User: The target is FAD synthase from Candidatus Magasanikbacteria: MKKIMVFGTFDIFHYGHLQLLKQAKKLGDHLTVVIARDENVIKIKKIKPYHTEKERMEIMESLKMIDSAILGDKKDVYKVIKQEKPDVIALGYDQNVFVDKLENYLKKEKINSIIVRLKPYKEKRLKSRLIKISGNNIQN

The starting nanobody, numbered sequentially along its chain: QVQLQESGGGLVQPGGSLRLSCAASGTIGSYQSMGWYRQAPGKERELVASIYKGNKTEYAESVEGRFTISRDNVKNTLYLQMNSLKPEDTAMYYCRDRSYGSWGQGTQVTVSS

The two are predicted to dock like this:
Amino acid sequence: MKKIMVFGTFDIFHYGHLQLLKQAKKLGDHLTVVIARDENVIKIKKIKPYHTEKERMEIMESLKMIDSAILGDKKDVYKVIKQEKPDVIALGYDQNVFVDKLENYLKKEKINSIIVRLKPYKEKRLKSRLIKISGNNIQN
Amino acid sequence: QVQLQESGGGLVQPGGSLRLSCAASGTIGSYQSMGWYRQAPGKERELVASIYKGNKTEYAESVEGRFTISRDNVKNTLYLQMNSLKPEDTAMYYCRDRSYGSWGQGTQVTVSS
């Protein structure tokens, strides 16, 4: 069974997320989604997610192409890779910093996972950040 | 947080069988991805069996064909049926909610004549 792992916030699910997940699923047989923790999203993006980490995880788990959704570790975002031992780690094109640190982590821990970069769906209106800004700050 | 409590461990002769249970408390969504792990003395904790949504399962090569993971969603209980036990199966066995990363306290399985 070829295991694929993706990482992300996946807040306010949209067509761009779906296209990225479809690419990831084609790489193997089992797709695990690692959901970024709320506190880590706030530290990195300076914006509170619209959905809680539990809500984001449950939404992802409901998708047919997702075989497993799990919460990331609060302290070591790469710890799940050692625990789950994926064959492929599929990452979006905008995750450059995550990729750089990931390569060092894989070497340090002697993990044989392969990193694959996924192509974005180039519709700017579909990014969660843009949707959240236009919807969250004006509505209800 | 999900609370997990394992039971059913014990001493068994080679070739024997045991059924481990893991009682879970918490929301139903917490149990979609669960697993059994084991740790022998001086060794790292290793995955033994996983169960995912739709009851899709995965086994370590060392236990495939001998162990069966299952669950009862009404009782919120995860099971591990262990058949044809070998001395190398001796370990502390842990239940885990993989979605939240929660662990049980463990139950000892000892396979010895």

All structures and outcomes here come from computational prediction and may not match real binding.

In the binder's CDR1, M34 has no stable contact with the target. Judge the M34→L variant: does predicted binding drop?

Model: No, it holds steady. Leucine makes no lasting contact either, so the starting design remains the running best.

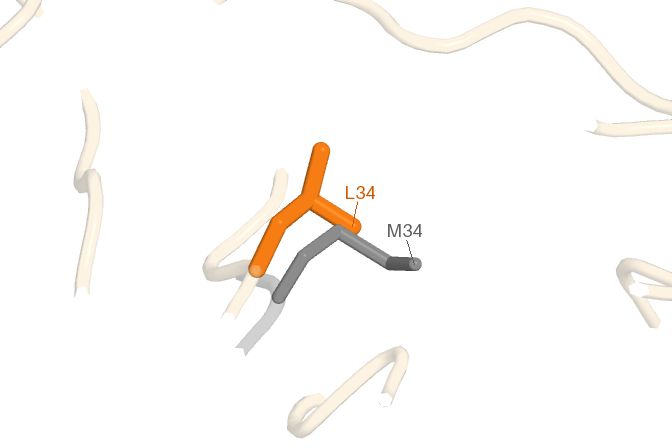
M34→L, with no target residue near enough to draw; close-ups show old side chains in gray, new ones in orange and target residues in blue. These views use one predicted model apiece and draw its polar contacts as dashes; a bond that most other predictions lack is treated as absent in the text.

User: In CDR3, S99 touches the target's M57 and hydrogen-bonds to the backbone of A69 and L71, while Y100 lies against K54, M57 and L71. How would S99→G + Y100→P change the interaction?

Model: It likely wouldn't change it, so neither is kept. Proline only grazes M57 and L71, but glycine preserves the backbone-to-backbone bond with L71, which may matter more than these side chains.

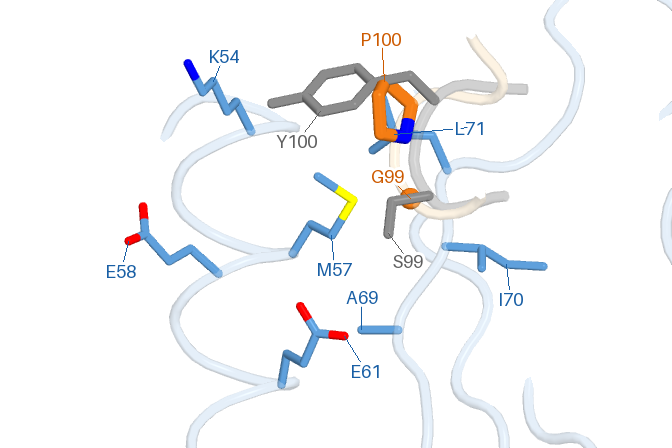
S99→G + Y100→P near target M57, A69 and L71.

User: G54 in CDR2 has no regular contact, and R98 in CDR3 forms a salt bridge with the target's E84. Does G54→R + R98→I weaken or strengthen the association?

Model: It is predicted to strengthen it, giving a new running best. R54 brushes the target's K64 and D67, and I98 brushes I70 and E84. Arginine may suit the acidic D67, and isoleucine the nonpolar I70, but their contributions can't be separated.

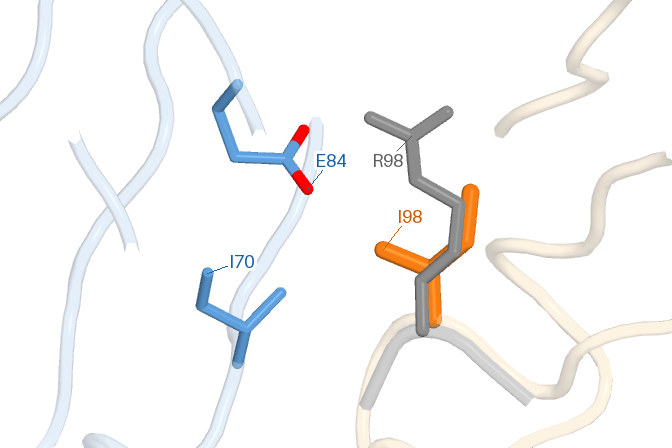
R98→I beside target I70 and E84.

User: S33 in CDR1 hydrogen-bonds to the target's S68, and G101 in CDR3 holds no contact. Label S33→T + G101→Q as gain, loss or neutral.

Model: A predicted gain, and both join the running best. Threonine keeps the S68 bond, while glutamine rests against the target's L71 and bonds to its backbone. The binder's I98 also settles onto I70. A firmer hold on this strand is a plausible reason, though neither replacement is tested alone.

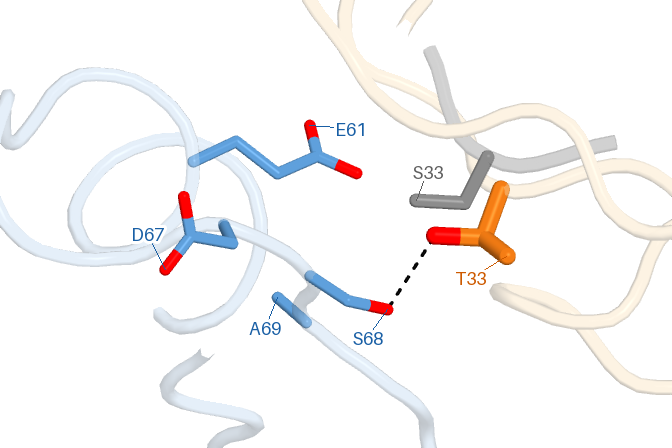
S33→T near target D67, S68 and A69.

User: I98 now sits against the target's I70. Judge I98→M: does binding drop?

Model: Yes, it is predicted to drop, so I98 stays. Methionine only skims I70 and E84, perhaps because its flexible chain fits less snugly than branched isoleucine.

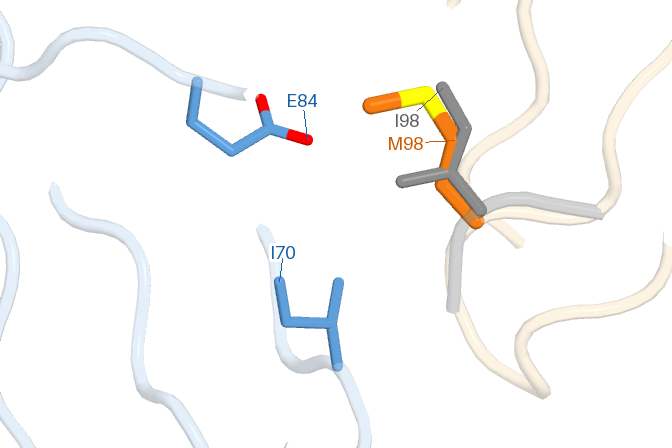
I98→M beside target I70 and E84.

User: How would I98→L, at that same contact with I70, change the interaction?

Model: It would weaken it in the prediction, and is set aside. Leucine grazes I70, L71 and E84, and the binder's Y100 and Q101 lose packing against L71, despite new polar contacts with E84 elsewhere. Leucine matches isoleucine in size but branches farther out, so shape seems to matter.

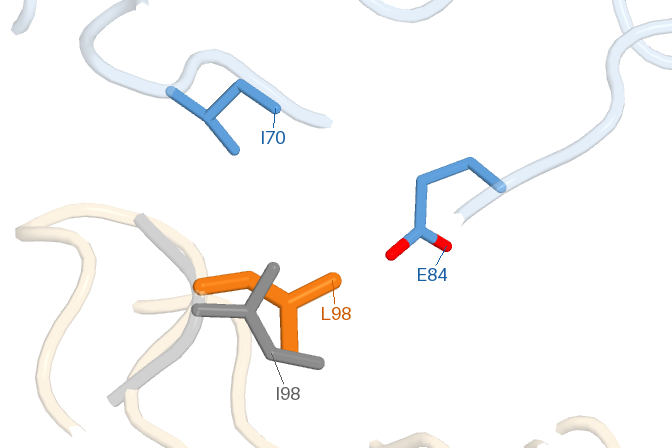
I98→L beside target I70 and E84.

User: Next to I98 and its I70 contact, S99 bonds to the target backbone at A69 and L71. Does I98→R + S99→D weaken or strengthen the association?

Model: It sharply weakens the predicted association, so both are discarded. Arginine regains the E84 salt bridge in place of the I70 contact. Aspartate keeps the L71 bond but loses the A69 one and sits near the target's E61, where like charges probably repel.

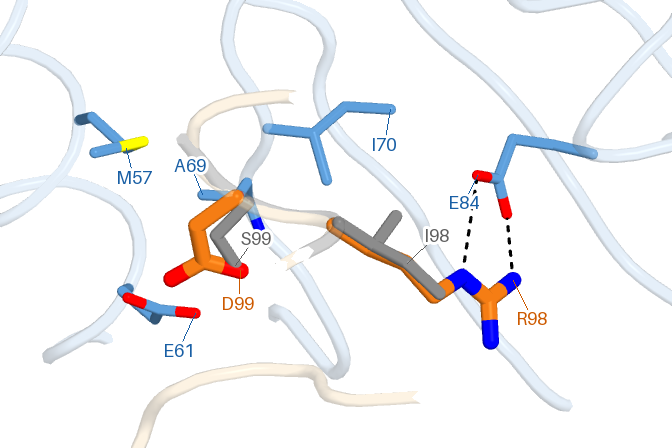
I98→R + S99→D near target E61, A69, I70 and E84.

User: In CDR2, K56 hydrogen-bonds to the target's H30 and pairs with D67, while the binder's E58 touches M1 and pairs with K3. Label K56→R + E58→F as gain, loss or neutral.

Model: A predicted loss, leaving the running best unchanged. Arginine keeps D67 but loses H30, and phenylalanine touches M1 but cannot form a salt bridge with K3. Either missing polar contact could contribute.

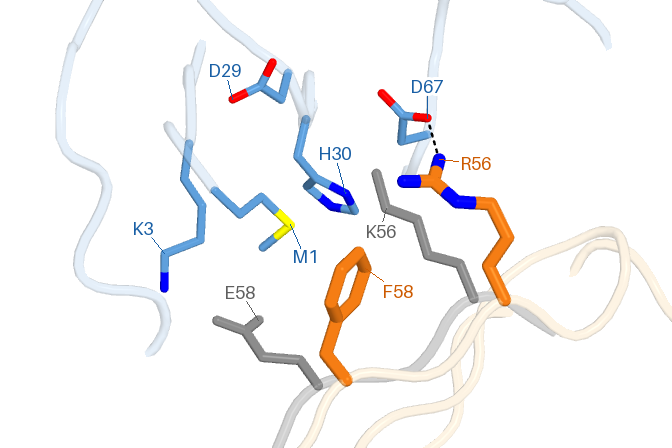
K56→R + E58→F near target M1, K3, H30 and D67.

User: T33 hydrogen-bonds to the target's S68, and Y100 covers M57 and L71. Judge T33→V + Y100→H: does binding drop?

Model: Yes, predicted binding drops steeply, and neither is kept. Valine touches S68 but has no hydroxyl to bond with it, and histidine retains only M57. Proline was tolerated at 100 in an earlier pair, so I suspect the lost hydroxyl, without proof.

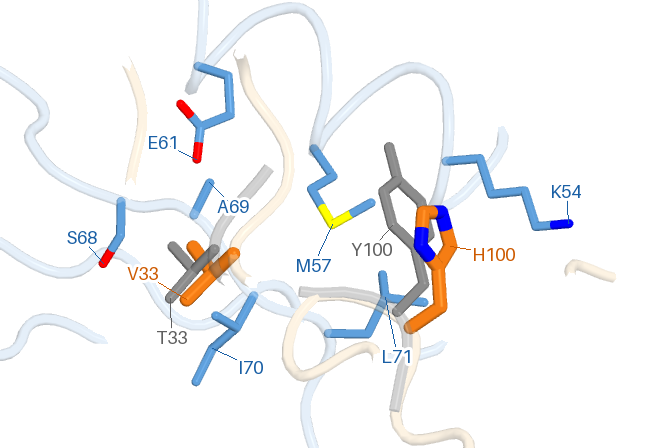
T33→V + Y100→H near target M57, S68 and L71.

User: Y52 in CDR2 rests against the target's H30 and S68. How would Y52→I change the interaction?

Model: It would weaken it greatly, by the prediction, so Y52 stays. Isoleucine touches H30 and D67 but leaves S68, and the binder's K56 loses its H30 bond. The broad ring probably both fills this surface and supports its neighbor.

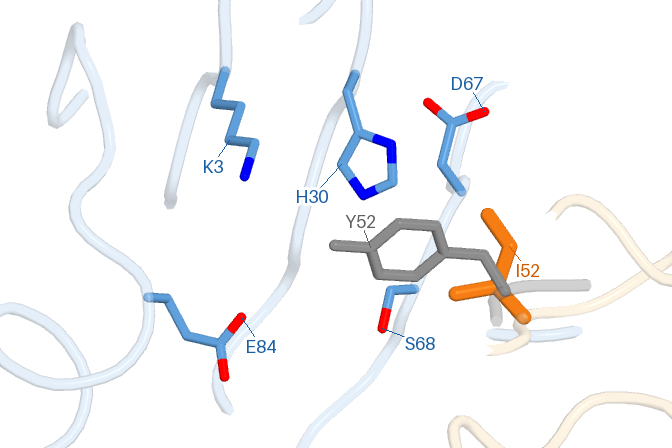
Y52→I near target H30, D67 and S68.

User: Y52 spans the target's H30 and S68, and the binder's E58 meets M1 and K3. Does Y52→N + E58→W weaken or strengthen the association?

Model: It is predicted to weaken it severely and is rejected. The binder can't be placed reliably, so there are no trustworthy contacts to explain the result.

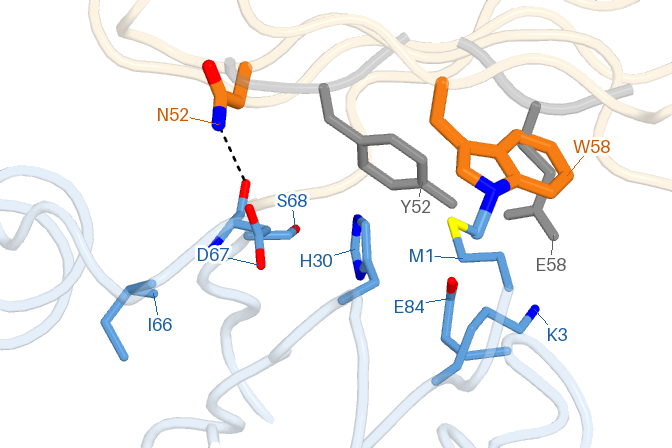
Y52→N + E58→W near target K3, H30 and S68.

User: Y31 in CDR1 leans on the target's E61. Label Y31→N as gain, loss or neutral.

Model: A predicted gain, and the new running best. Asparagine still touches E61, and the binder's Y100 now contacts and hydrogen-bonds to it too. The smaller side chain may make room for Y100.

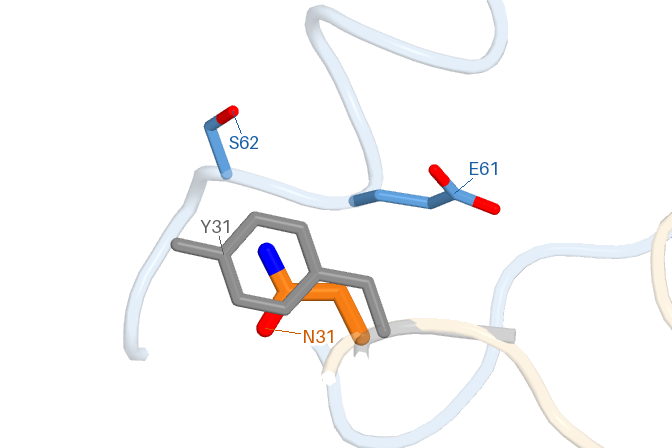
Y31→N beside target E61 and S62.

User: G29 in CDR1 has no persistent contact, while K56 holds the target's H30 and D67. Judge G29→S + K56→R: does binding drop?

Model: No, predicted binding stays level, and neither is adopted. Serine adds no contact. Arginine bonds to H30 and touches M1 but gives up D67. This tolerance hints that E58→F was the costlier half of the earlier pair.

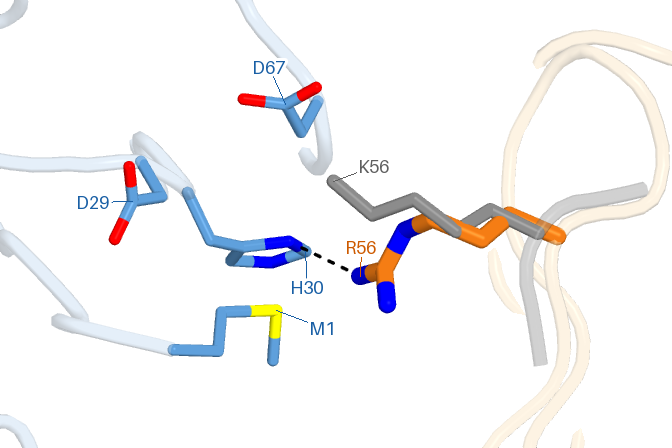
K56→R near target M1, H30 and D67.

User: With K56 on the target's H30 and D67, and I98 on I70, how would K56→N + I98→M change the interaction?

Model: It would be expected to weaken it greatly, so both are dropped. Short, uncharged asparagine loses both partners, methionine makes only glancing contacts, and the binder's Y100 leaves E61. I98→M already hurt alone, and losing the lysine probably adds to that.

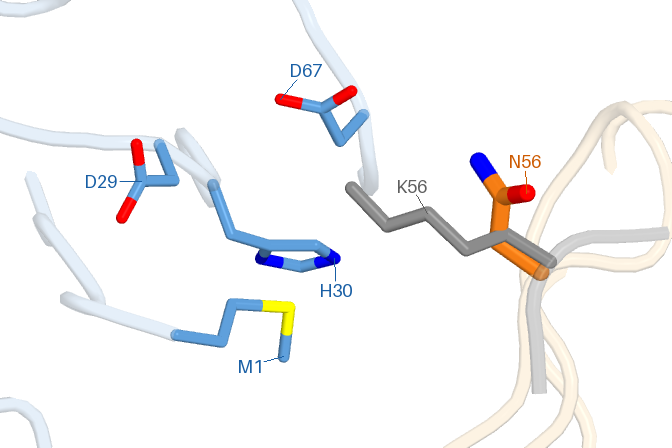
K56→N near target H30 and D67.

User: Q101 hydrogen-bonds to the backbone of the target's L71. Does Q101→Y weaken or strengthen the association?

Model: It weakens the predicted association by a wide margin, so Q101 stays. Tyrosine touches and bonds to the target's D73 instead, and the binder's Y100 loses packing against E61. The bulky ring may disturb how CDR3 sits along the strand.

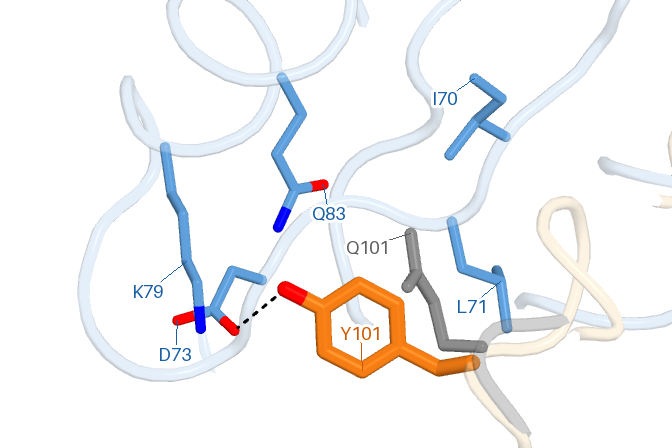
Q101→Y near target L71 and D73.

User: N31 touches the target's E61, and I98 touches I70. Label N31→T + I98→R as gain, loss or neutral.

Model: Neutral in the prediction, so the running best stands. Threonine keeps the E61 contact, arginine trades I70 for the E84 salt bridge, and the binder's Y100 shifts its hydrogen bond from the target's E61 to the target's E58. Arginine thus seems workable at 98, which points to S99→D as the likelier cause of the earlier steep loss.

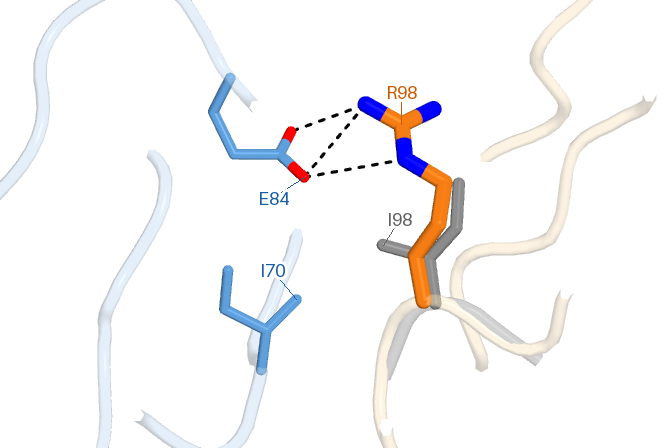
I98→R beside target I70 and E84.

User: Which design is best overall, and what does this target want from a binder?

Model: The best carries Y31→N + S33→T + G54→R + R98→I + G101→Q. It is predicted to bind far better than the start, with moderate confidence in the interface: QVQLQESGGGLVQPGGSLRLSCAASGTIGSNQTMGWYRQAPGKERELVASIYKRNKTEYAESVEGRFTISRDNVKNTLYLQMNSLKPEDTAMYYCRDISYQSWGQGTQVTVSS

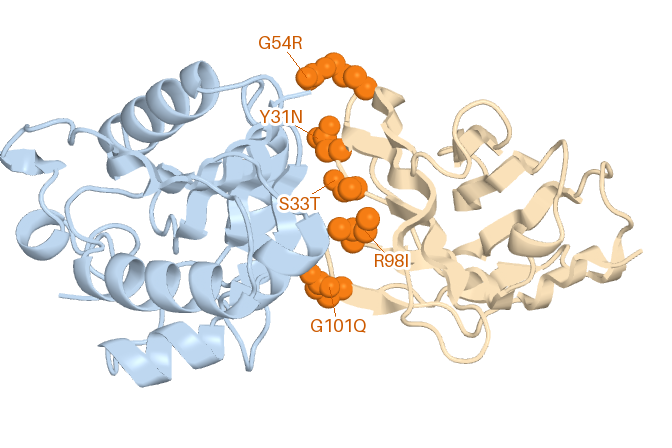
The final complex, with the target pale blue, the binder pale orange and side chains that differ from the start as orange spheres.

The predictions favor a CDR3 that follows the target's strand from A69 to L71, with S99 and Q101 bonding to its backbone. At binder position 98 they prefer isoleucine against I70 to leucine or methionine, although arginine reaching E84 appears tolerable. In CDR1, they favor a hydroxyl at 33 for the target's S68 and a small polar residue at 31, which may let Y100 reach E61.

In CDR2, they favor tyrosine at 52 over the target's H30 and S68, a long positive side chain at 56 for H30 and D67, and glutamate at 58 opposite K3. The binder's R54 also pairs with D67, and K53 bonds to the target backbone at E61, L63 and I66, though neither is tested separately.

The clearest thing to avoid is replacing the tyrosine at 52 with a smaller residue, or putting one at 101. On the weaker evidence of paired replacements, the predictions also disfavor an acid at 99, valine at 33, a short neutral residue at 56 and an aromatic at 58.